Shaping a nanobody against the sulfur reduction protein DsrE

The target is the sulfur reduction protein DsrE, or possibly one domain of it. Its site combines helices bearing basic and hydrophobic side chains with neighboring loops that offer glutamates, aromatic rings and exposed backbone. All structures and binding outcomes here come from computation, not measurement.

Target sequence: MKHLILLNDPPYGTERSFNGLRLAYALAKSDPESEITVFLMADAVLCAKTGQKTPEGFYNIERMLHRVFTVKGRVLMCGSGMDARGLTEAEVIEGASRSTMDKLAEATLAADKMLVF

Starting nanobody sequence: QVQLVESGGGSVQAGGSLRLSCAASGQFSDDFSMGWFRQAPGKEREGVAALWKFDDETYYADSVKGRFTVSLDNAKNTVYLQMNSLKPEDTALYYCAADDGFVPNLFAESDYAYWGQGTQVTVSA

Predicted starting complex, target first:
């Protein structure tokens, strides 16, 4: 089953991106044959920026994205959103890919379920 | 349902070491969260050291960094707290706390569903 998780919110300040990544991981654990795609859009592109530091014991969005890779999840990023925020590929976690609206449309048409956070 | 049993408390002189153990009666999911908390007489309970099972990193209060080490033995379902260079200020009742799920703030007491009875640590000058 193909799941598309679209994130719009920044890594911190709300819990929406945190919960979207948590669900992505839980879906993959519940059904190992699931195909998970996380698409980062708008301020959510910042979820993939390297070097995130949070208070001791607090959750870290960069680490949660790494967990998605451990379950073979695909992470795609809106390229225009990256450009608008000055976020370069050199500043993004390994494994996350620059992408396009055409690719989001393709993923949406192919998905069995789409959830927006 | 999880039961937690702490052990390893006792009396020690300043500069000494103790190792606390927290044995869990059930198996934890990969999202298992665990924290050590302590409460000194007349003070509020505070977080000391914590971890997530899925993660290689461990987390500490500033007051114990470099002196305390938390670790997990998955085969025995047991969490340890190694306490070195103990100070009289470390005197407290030490509790282990756990949750079957991901706890977003490891030092927030309210996020943990399961608690041990506590084990006393007393550090004399």
């Amino acid at each position: 089953m193909k799941h598309l998780i679209l994130l719009n919110d920044p890594p911190y300040g709300t819990e929406r991106s945190f919960n979207g990544l948590r669900l992505a991981y839980a879906l993959a654990k519940s059904d190992p044959e699931s195909e998970i795609t996380v698409f980062l859009m708008a301020d959510a592109v910042l979820c993939a920026k390297t070097g995130q530091k949070t208070p001791e014991g607090f959750y870290n969005i960069e680490r949660m994205l790494h967990r998605v890779f451990t379950v073979k999840g695909r992470v795609l990023m809106c390229g225009s959103g990256m450009d608008a925020r000055g976020l370069t590929e050199a500043e993004v976690i390994e494994g996350a890919s620059r992408s396009t609206m055409d690719k989001l449309a393709e993923a949406t048409l192919a998905a069995d379920k789409m959830l927006v956070f | 349902q999880v039961q937690l049993v702490e052990s390893g408390g006792g009396s020690v002189q300043a500069g000494g070491s103790l190792r606390l153990s927290c044995a869990a009666s059930g198996q934890f999911s990969d999202d298992f969260s665990m924290g050590w908390f302590r409460q000194a007489p007349g003070k509020e309970r505070e977080g000391v050291a914590a971890l997530w099972k899925f993660d290689d990193e461990t987390y500490y209060a500033d007051s114990v960094k470099g002196r305390f080490t938390v670790s997990l033995d998955n085969a025995k379902n047991t969490v340890y707290l190694q306490m070195n260079s103990l100070k009289p200020e470390d005197t407290a009742l030490y509790y282990c706390a756990a949750d079957d799920g991901f706890v977003p703030n490891l030092f927030a007491e309210s996020d943990y569903a399961y608690w041990g009875q506590g084990t006393q640590v007393t550090v004399s000058a």

Numbering is sequential along each chain and follows no antibody scheme.

Initially, the binder's CDR1 meets target Lys29 and Arg67, while Asp55 and Glu57 in CDR2 form salt bridges with target Arg63. CDR3 covers a hydrophobic patch of target Phe18, Tyr59 and Met64 and follows the loop from Glu56 to Tyr59. Every change is made in the binder, and each variant is built on and compared with the running best, beginning with this design.

The variant p.Phe102Leu + p.Leu106Phe is expected to enhance affinity and becomes the running best. In CDR3, Leu102 keeps the old ring's contacts with target Phe18 and Met64 but gives up Arg22 and Tyr59. Phe106, like the leucine before it, rests on target Gly57 and shares a backbone hydrogen bond with it. Binder Trp52 gains packing against target Arg63 and Arg67. This variant alone cannot divide the credit between the changes.

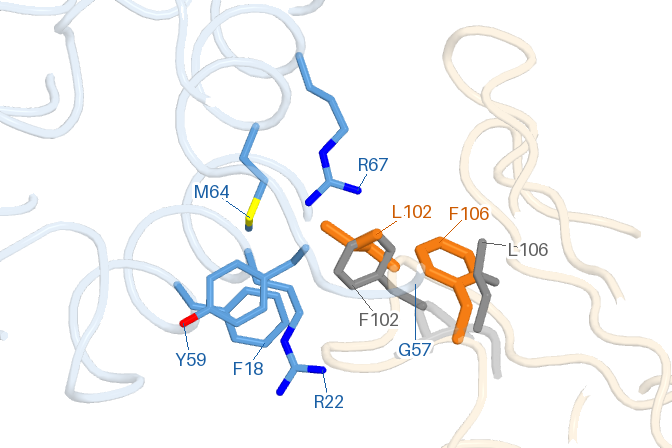
The changes p.Phe102Leu + p.Leu106Phe near target Phe18, Gly57 and Met64, with old side chains gray, new ones orange and target residues blue. In every panel, a dashed line is a polar contact in that particular model; the text counts only contacts that most of the models share.

With p.Asn105Arg in CDR3, predicted binding is weaker. Asparagine lies against target Phe58, whereas the arginine variant has no reliable modelled placement. A long, charged side chain may fit poorly beside this ring.

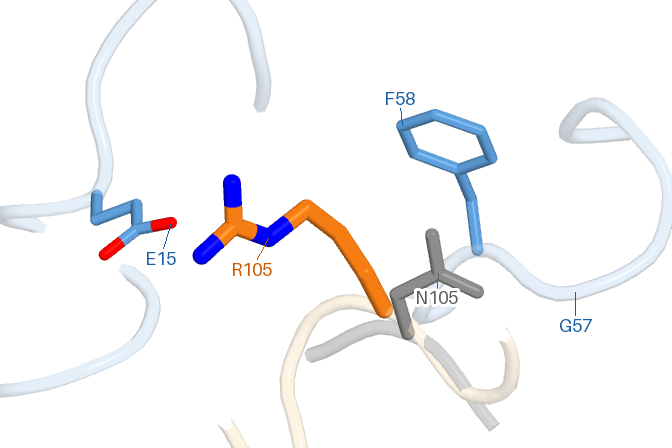
The change p.Asn105Arg near target Glu15, Gly57 and Phe58.

Next door, p.Pro104His is predicted to be harmful. Histidine preserves the packing on target Phe18 and Tyr59 and the backbone hydrogen bond to Tyr59, and also touches Glu15. Contacts therefore do not explain the loss, though proline's rigidity may help hold the loop in shape.

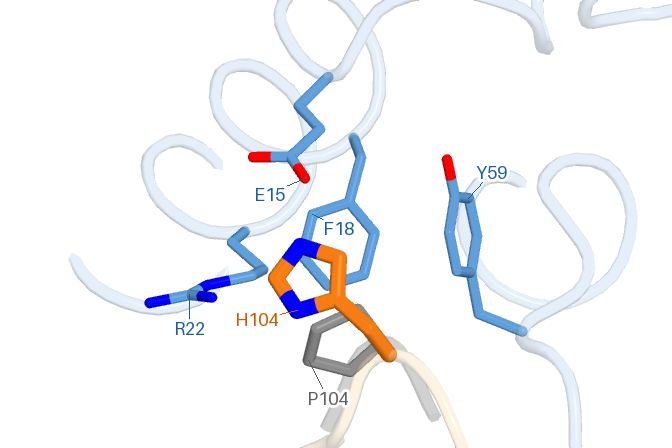
The change p.Pro104His near target Glu15, Phe18 and Tyr59.

The reversion p.Leu102Phe gives a much poorer predicted binder. Leucine sits against target Phe18 and Met64, but with the ring restored, the complex becomes uncertain. Leucine is thus favored here when Phe106 is present, perhaps because the loop cannot seat both rings.

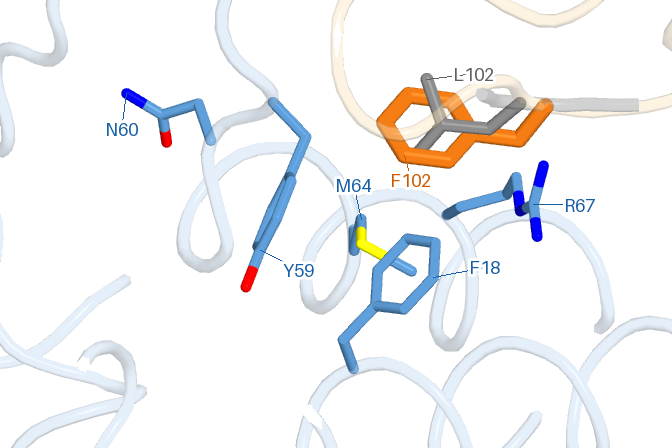
The change p.Leu102Phe near target Phe18, Tyr59 and Met64.

In CDR2, p.Glu57Asp is expected to reduce affinity. Glutamate lies along target Arg63, and the aspartate variant finds no dependable binding arrangement. Since the charge is unchanged, the extra reach of glutamate probably matters.

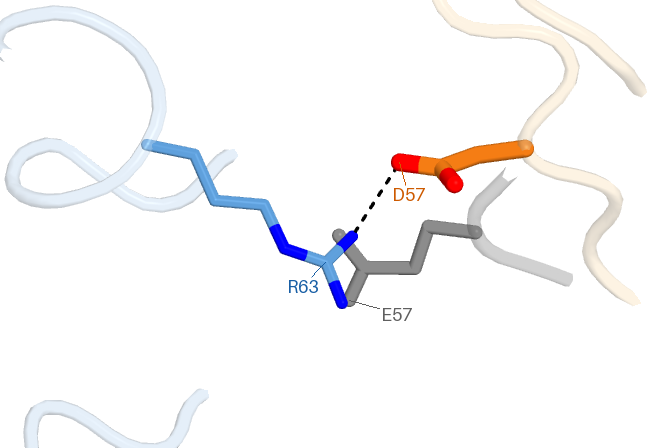
The change p.Glu57Asp beside target Arg63.

Predicted binding is far weaker with p.Phe54Tyr, also in CDR2. Phenylalanine packs against target Arg67 and Thr70, while the tyrosine variant cannot be positioned with confidence. The added hydroxyl may lack room or a hydrogen-bonding partner.

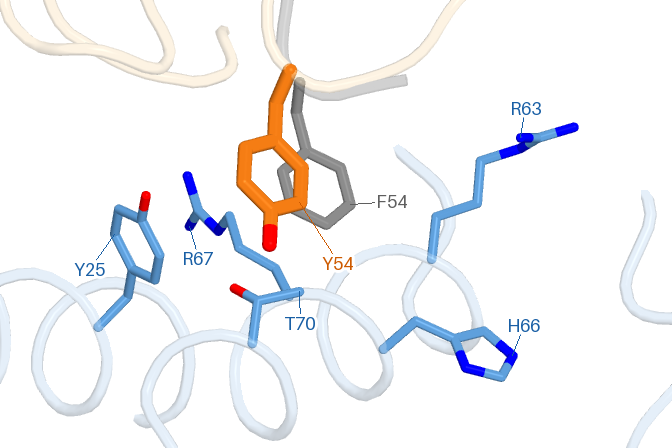
The p.Phe54Tyr variant laid onto the earlier design's pose, near target Tyr25, Arg67 and Thr70.

Together, p.Tyr59Asn + p.Phe106Ile are predicted to be very harmful. Binder Tyr59 in CDR2 covers target Glu56 and Gly57, and Phe106 also lies on Gly57. Without these rings, no trustworthy complex emerges. Glycine leaves backbone exposed, which may suit broad, flat side chains, but either change could be responsible.

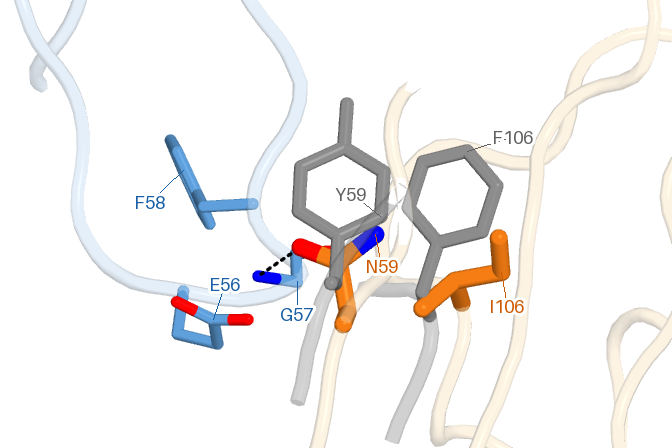
The changes p.Tyr59Asn + p.Phe106Ile near target Glu56, Gly57 and Phe58.

The pair p.Tyr59Pro + p.Phe106Tyr is expected to reduce affinity sharply. The same contacts with target Glu56 and Gly57 are at stake, and the binder's placement is again doubtful. Proline could distort the strand at the end of CDR2, or the new hydroxyl could fit badly; the two effects are not separated.

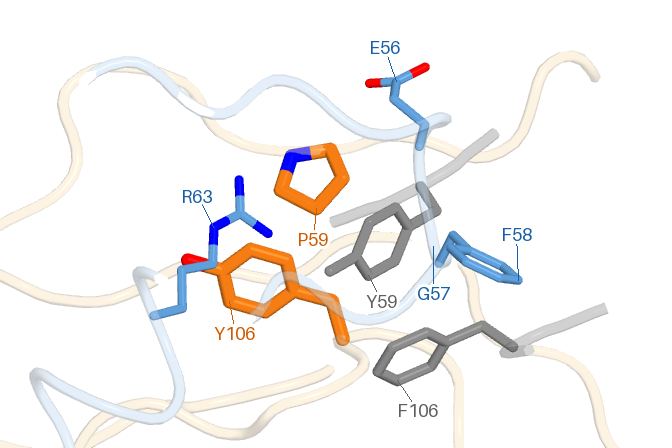
The changes p.Tyr59Pro + p.Phe106Tyr near target Glu56, Gly57 and Arg63.

With p.Gly101Asp in CDR3, predicted binding is much stronger, and the running best takes on this change. Glycine makes no lasting contact, whereas aspartate forms salt bridges with target Arg22 and Arg67. Binder Asp31 also gains a hydrogen bond to target Tyr25, while Asp30 loses a salt bridge to target Lys29. Placing a negative charge between two arginines probably outweighs that loss.

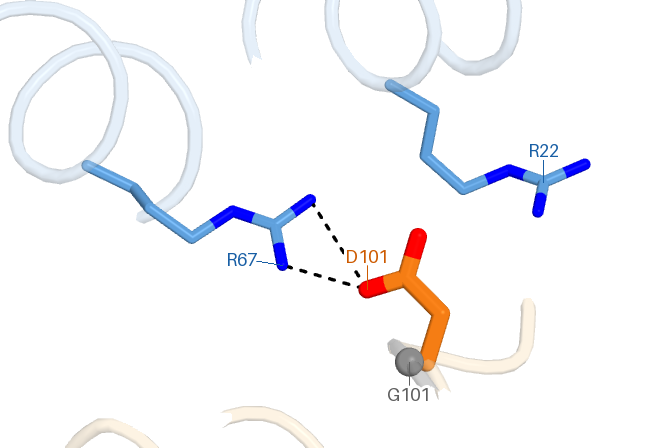
The change p.Gly101Asp with target Arg22 and Arg67.

The change p.Leu102Ile yields a better predicted binder and is carried forward. Isoleucine retains the packing on target Phe18 and Met64 and adds Arg22. It is the same size as leucine but branches nearer the backbone, a shape that seems to fit this patch more closely.

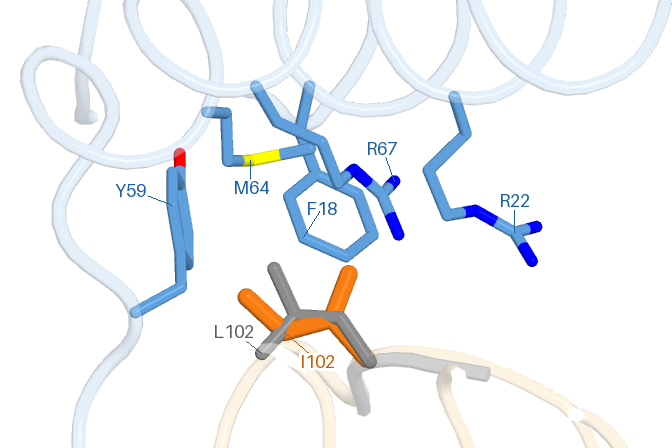
The change p.Leu102Ile near target Phe18, Arg22 and Met64.

The reversion p.Asp101Gly is predicted to be harmful. In the running best, Asp101 pairs with target Arg67, and glycine offers nothing in its place. CDR1 shifts too, with binder Asp30 taking over from Asp31 the bonds to target Tyr25 and Lys29. This supports the value of an acid at binder position 101.

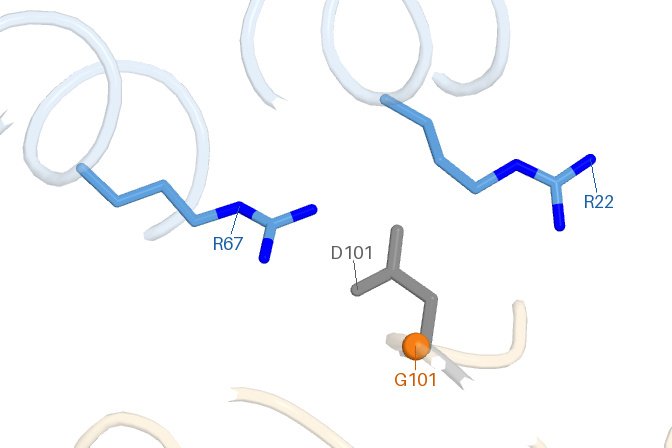
The change p.Asp101Gly with target Arg22 and Arg67.

Further along CDR3, p.Val103Met is expected to reduce affinity. Both side chains only graze target Phe18 and Tyr59, although the variant brings binder Asp101 against target Arg22. The contacts give no clear reason for the decline.

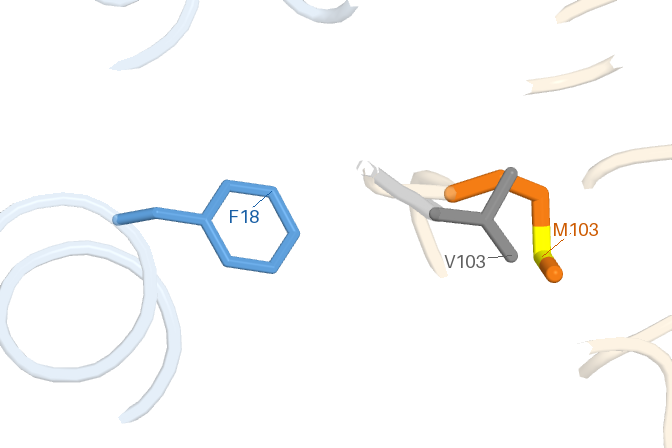
The change p.Val103Met near target Phe18.

The CDR2 change p.Thr58Arg is predicted to be harmless but no real help, so the running best keeps threonine. Either residue merely brushes target Glu56, and arginine forms no salt bridge with it. Binder Asn105 loses its contact with target Phe58, at no evident cost.

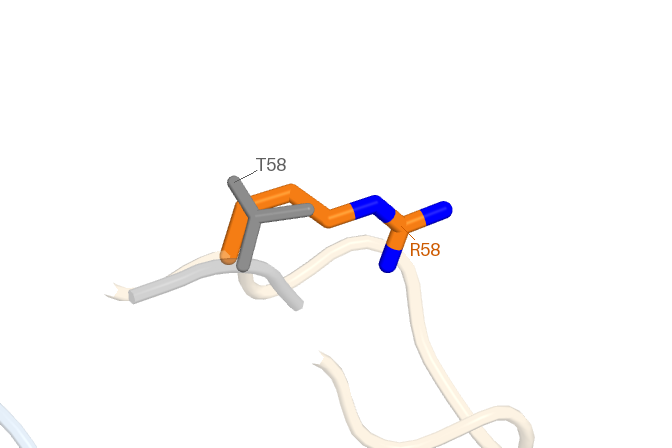
The change p.Thr58Arg, with no target residue close enough to be drawn.

Introducing p.Ile102Glu makes a far poorer predicted binder. Glutamate still touches target Phe18 but loses the packing on Arg22 and Met64. It forms a salt bridge with target Arg67, while binder Asp101 loses its own. Binder Asp31 also leaves target Tyr25, and a new hydrogen bond from binder Tyr59 to target Arg63 does not compensate. The second acid appears to compete with the first while sacrificing hydrophobic contact.

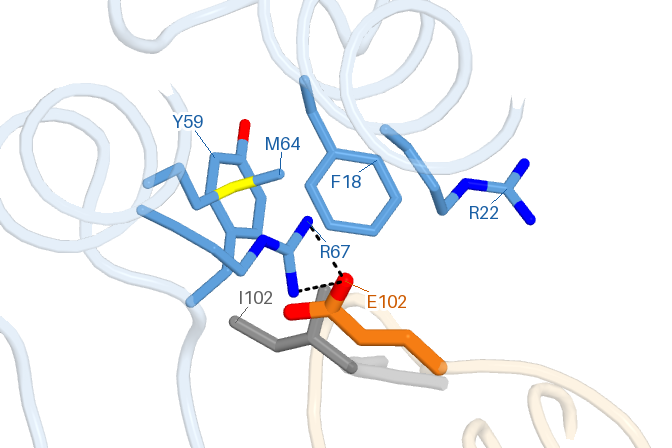
The change p.Ile102Glu near target Phe18, Arg22, Met64 and Arg67.

In CDR1, p.Asp31Tyr is expected to reduce affinity greatly. Aspartate packs on target Tyr25, hydrogen-bonds to it and pairs with Lys29. Tyrosine lies against Tyr25 and Arg67 but makes neither polar bond. Elsewhere, binder Phe54 gains contact with target Thr70, while Phe107 lifts off target Glu56 and Gly57. Extra bulk seems a poor substitute for charge here.

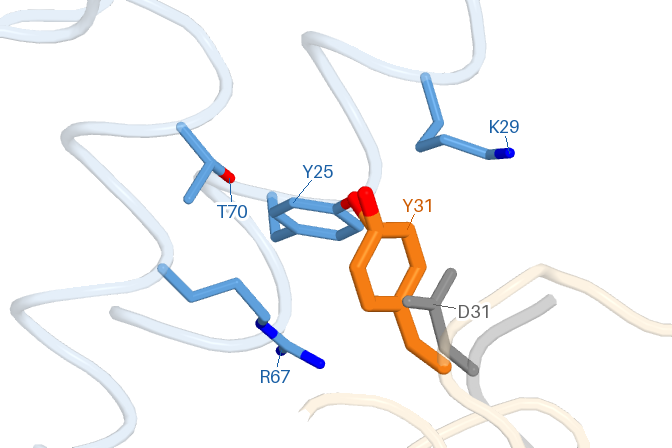
The change p.Asp31Tyr near target Tyr25, Lys29 and Arg67.

For p.Asp101Ser + p.Ile102Asn, predicted binding is much weaker. The changes remove both the charge that pairs with target Arg67 and the hydrophobic side chain on Phe18, Arg22 and Met64, leaving the binding geometry unresolved. Both losses plausibly contribute, in unknown shares.

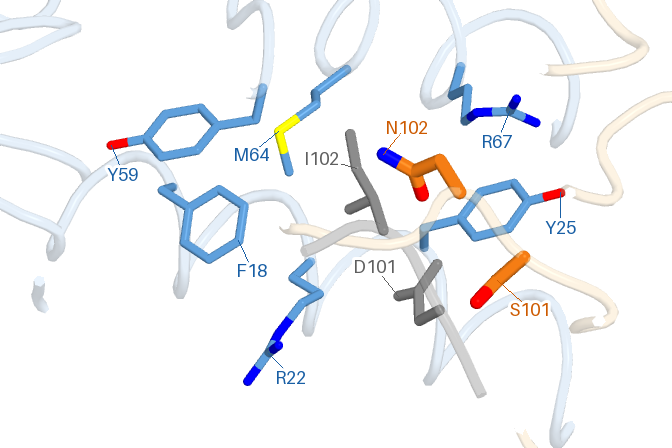
The changes p.Asp101Ser + p.Ile102Asn near target Phe18, Arg22, Met64 and Arg67.

The combination p.Tyr59Gln + p.Asn105Phe is predicted to be highly harmful. It replaces the ring over target Glu56 and Gly57 and enlarges the residue beside Phe58, and no convincing complex results. Every variant lacking binder Tyr59 fares badly, but each carries a second change, so its importance remains an inference.

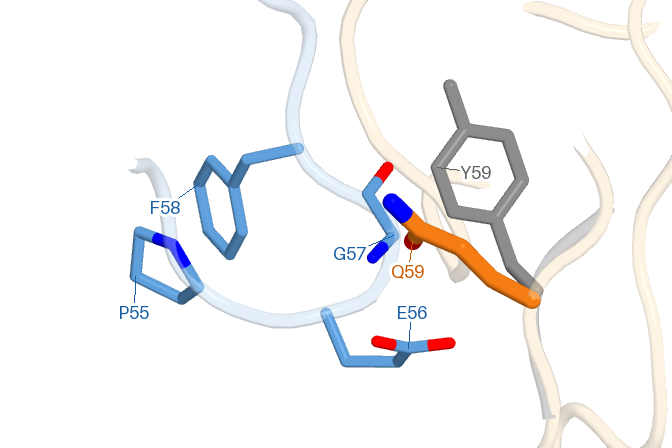
The p.Tyr59Gln change, with its variant laid onto the earlier design's pose, near target Glu56, Gly57 and Phe58.

The overall best design is p.Gly101Asp + p.Phe102Ile + p.Leu106Phe relative to the start. It is a far better predicted binder, with a confidently modelled interface.

Its sequence: QVQLVESGGGSVQAGGSLRLSCAASGQFSDDFSMGWFRQAPGKEREGVAALWKFDDETYYADSVKGRFTVSLDNAKNTVYLQMNSLKPEDTALYYCAADDDIVPNFFAESDYAYWGQGTQVTVSA

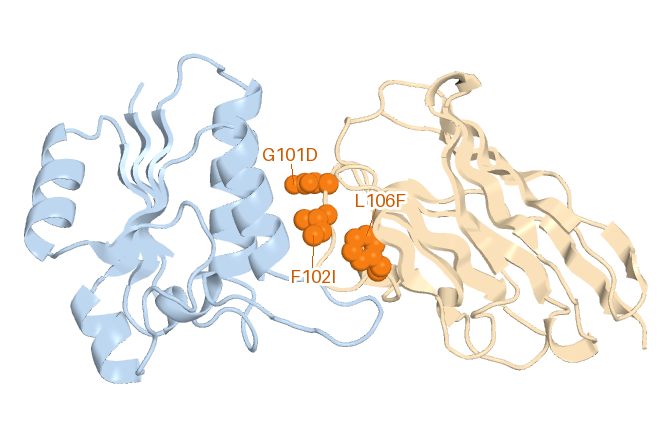
The whole final complex, with the target pale blue, the binder pale orange and side chains that differ from the start as orange spheres.

Against this target, the predictions favor well-placed acids facing the basic helical surface: binder Asp101 for target Arg67, Asp31 for target Tyr25 and Lys29, and Asp55 and the longer Glu57 for target Arg63. Beside them, the patch around target Phe18 and Met64 is best served by a branched aliphatic residue at binder position 102, with isoleucine the best tried. Binder Trp52 and Phe54 pack against target Arg67.

Along the target loop, the predictions favor keeping binder Pro104 and the small Asn105, with backbone hydrogen bonds from binder positions 104 and 106 to target Tyr59 and Gly57. The binder's Tyr59, Phe106 and Phe107 rings cover target Glu56 and Gly57, though none is shown to help on its own, and framework Tyr60 and Lys65 also hold target Glu56.

The predictions argue against a charge at binder position 102, phenylalanine there alongside Phe106, a hydroxyl on Phe54, a shorter acid at 57, and the bulkier replacements tried at 31, 103, 104 and 105.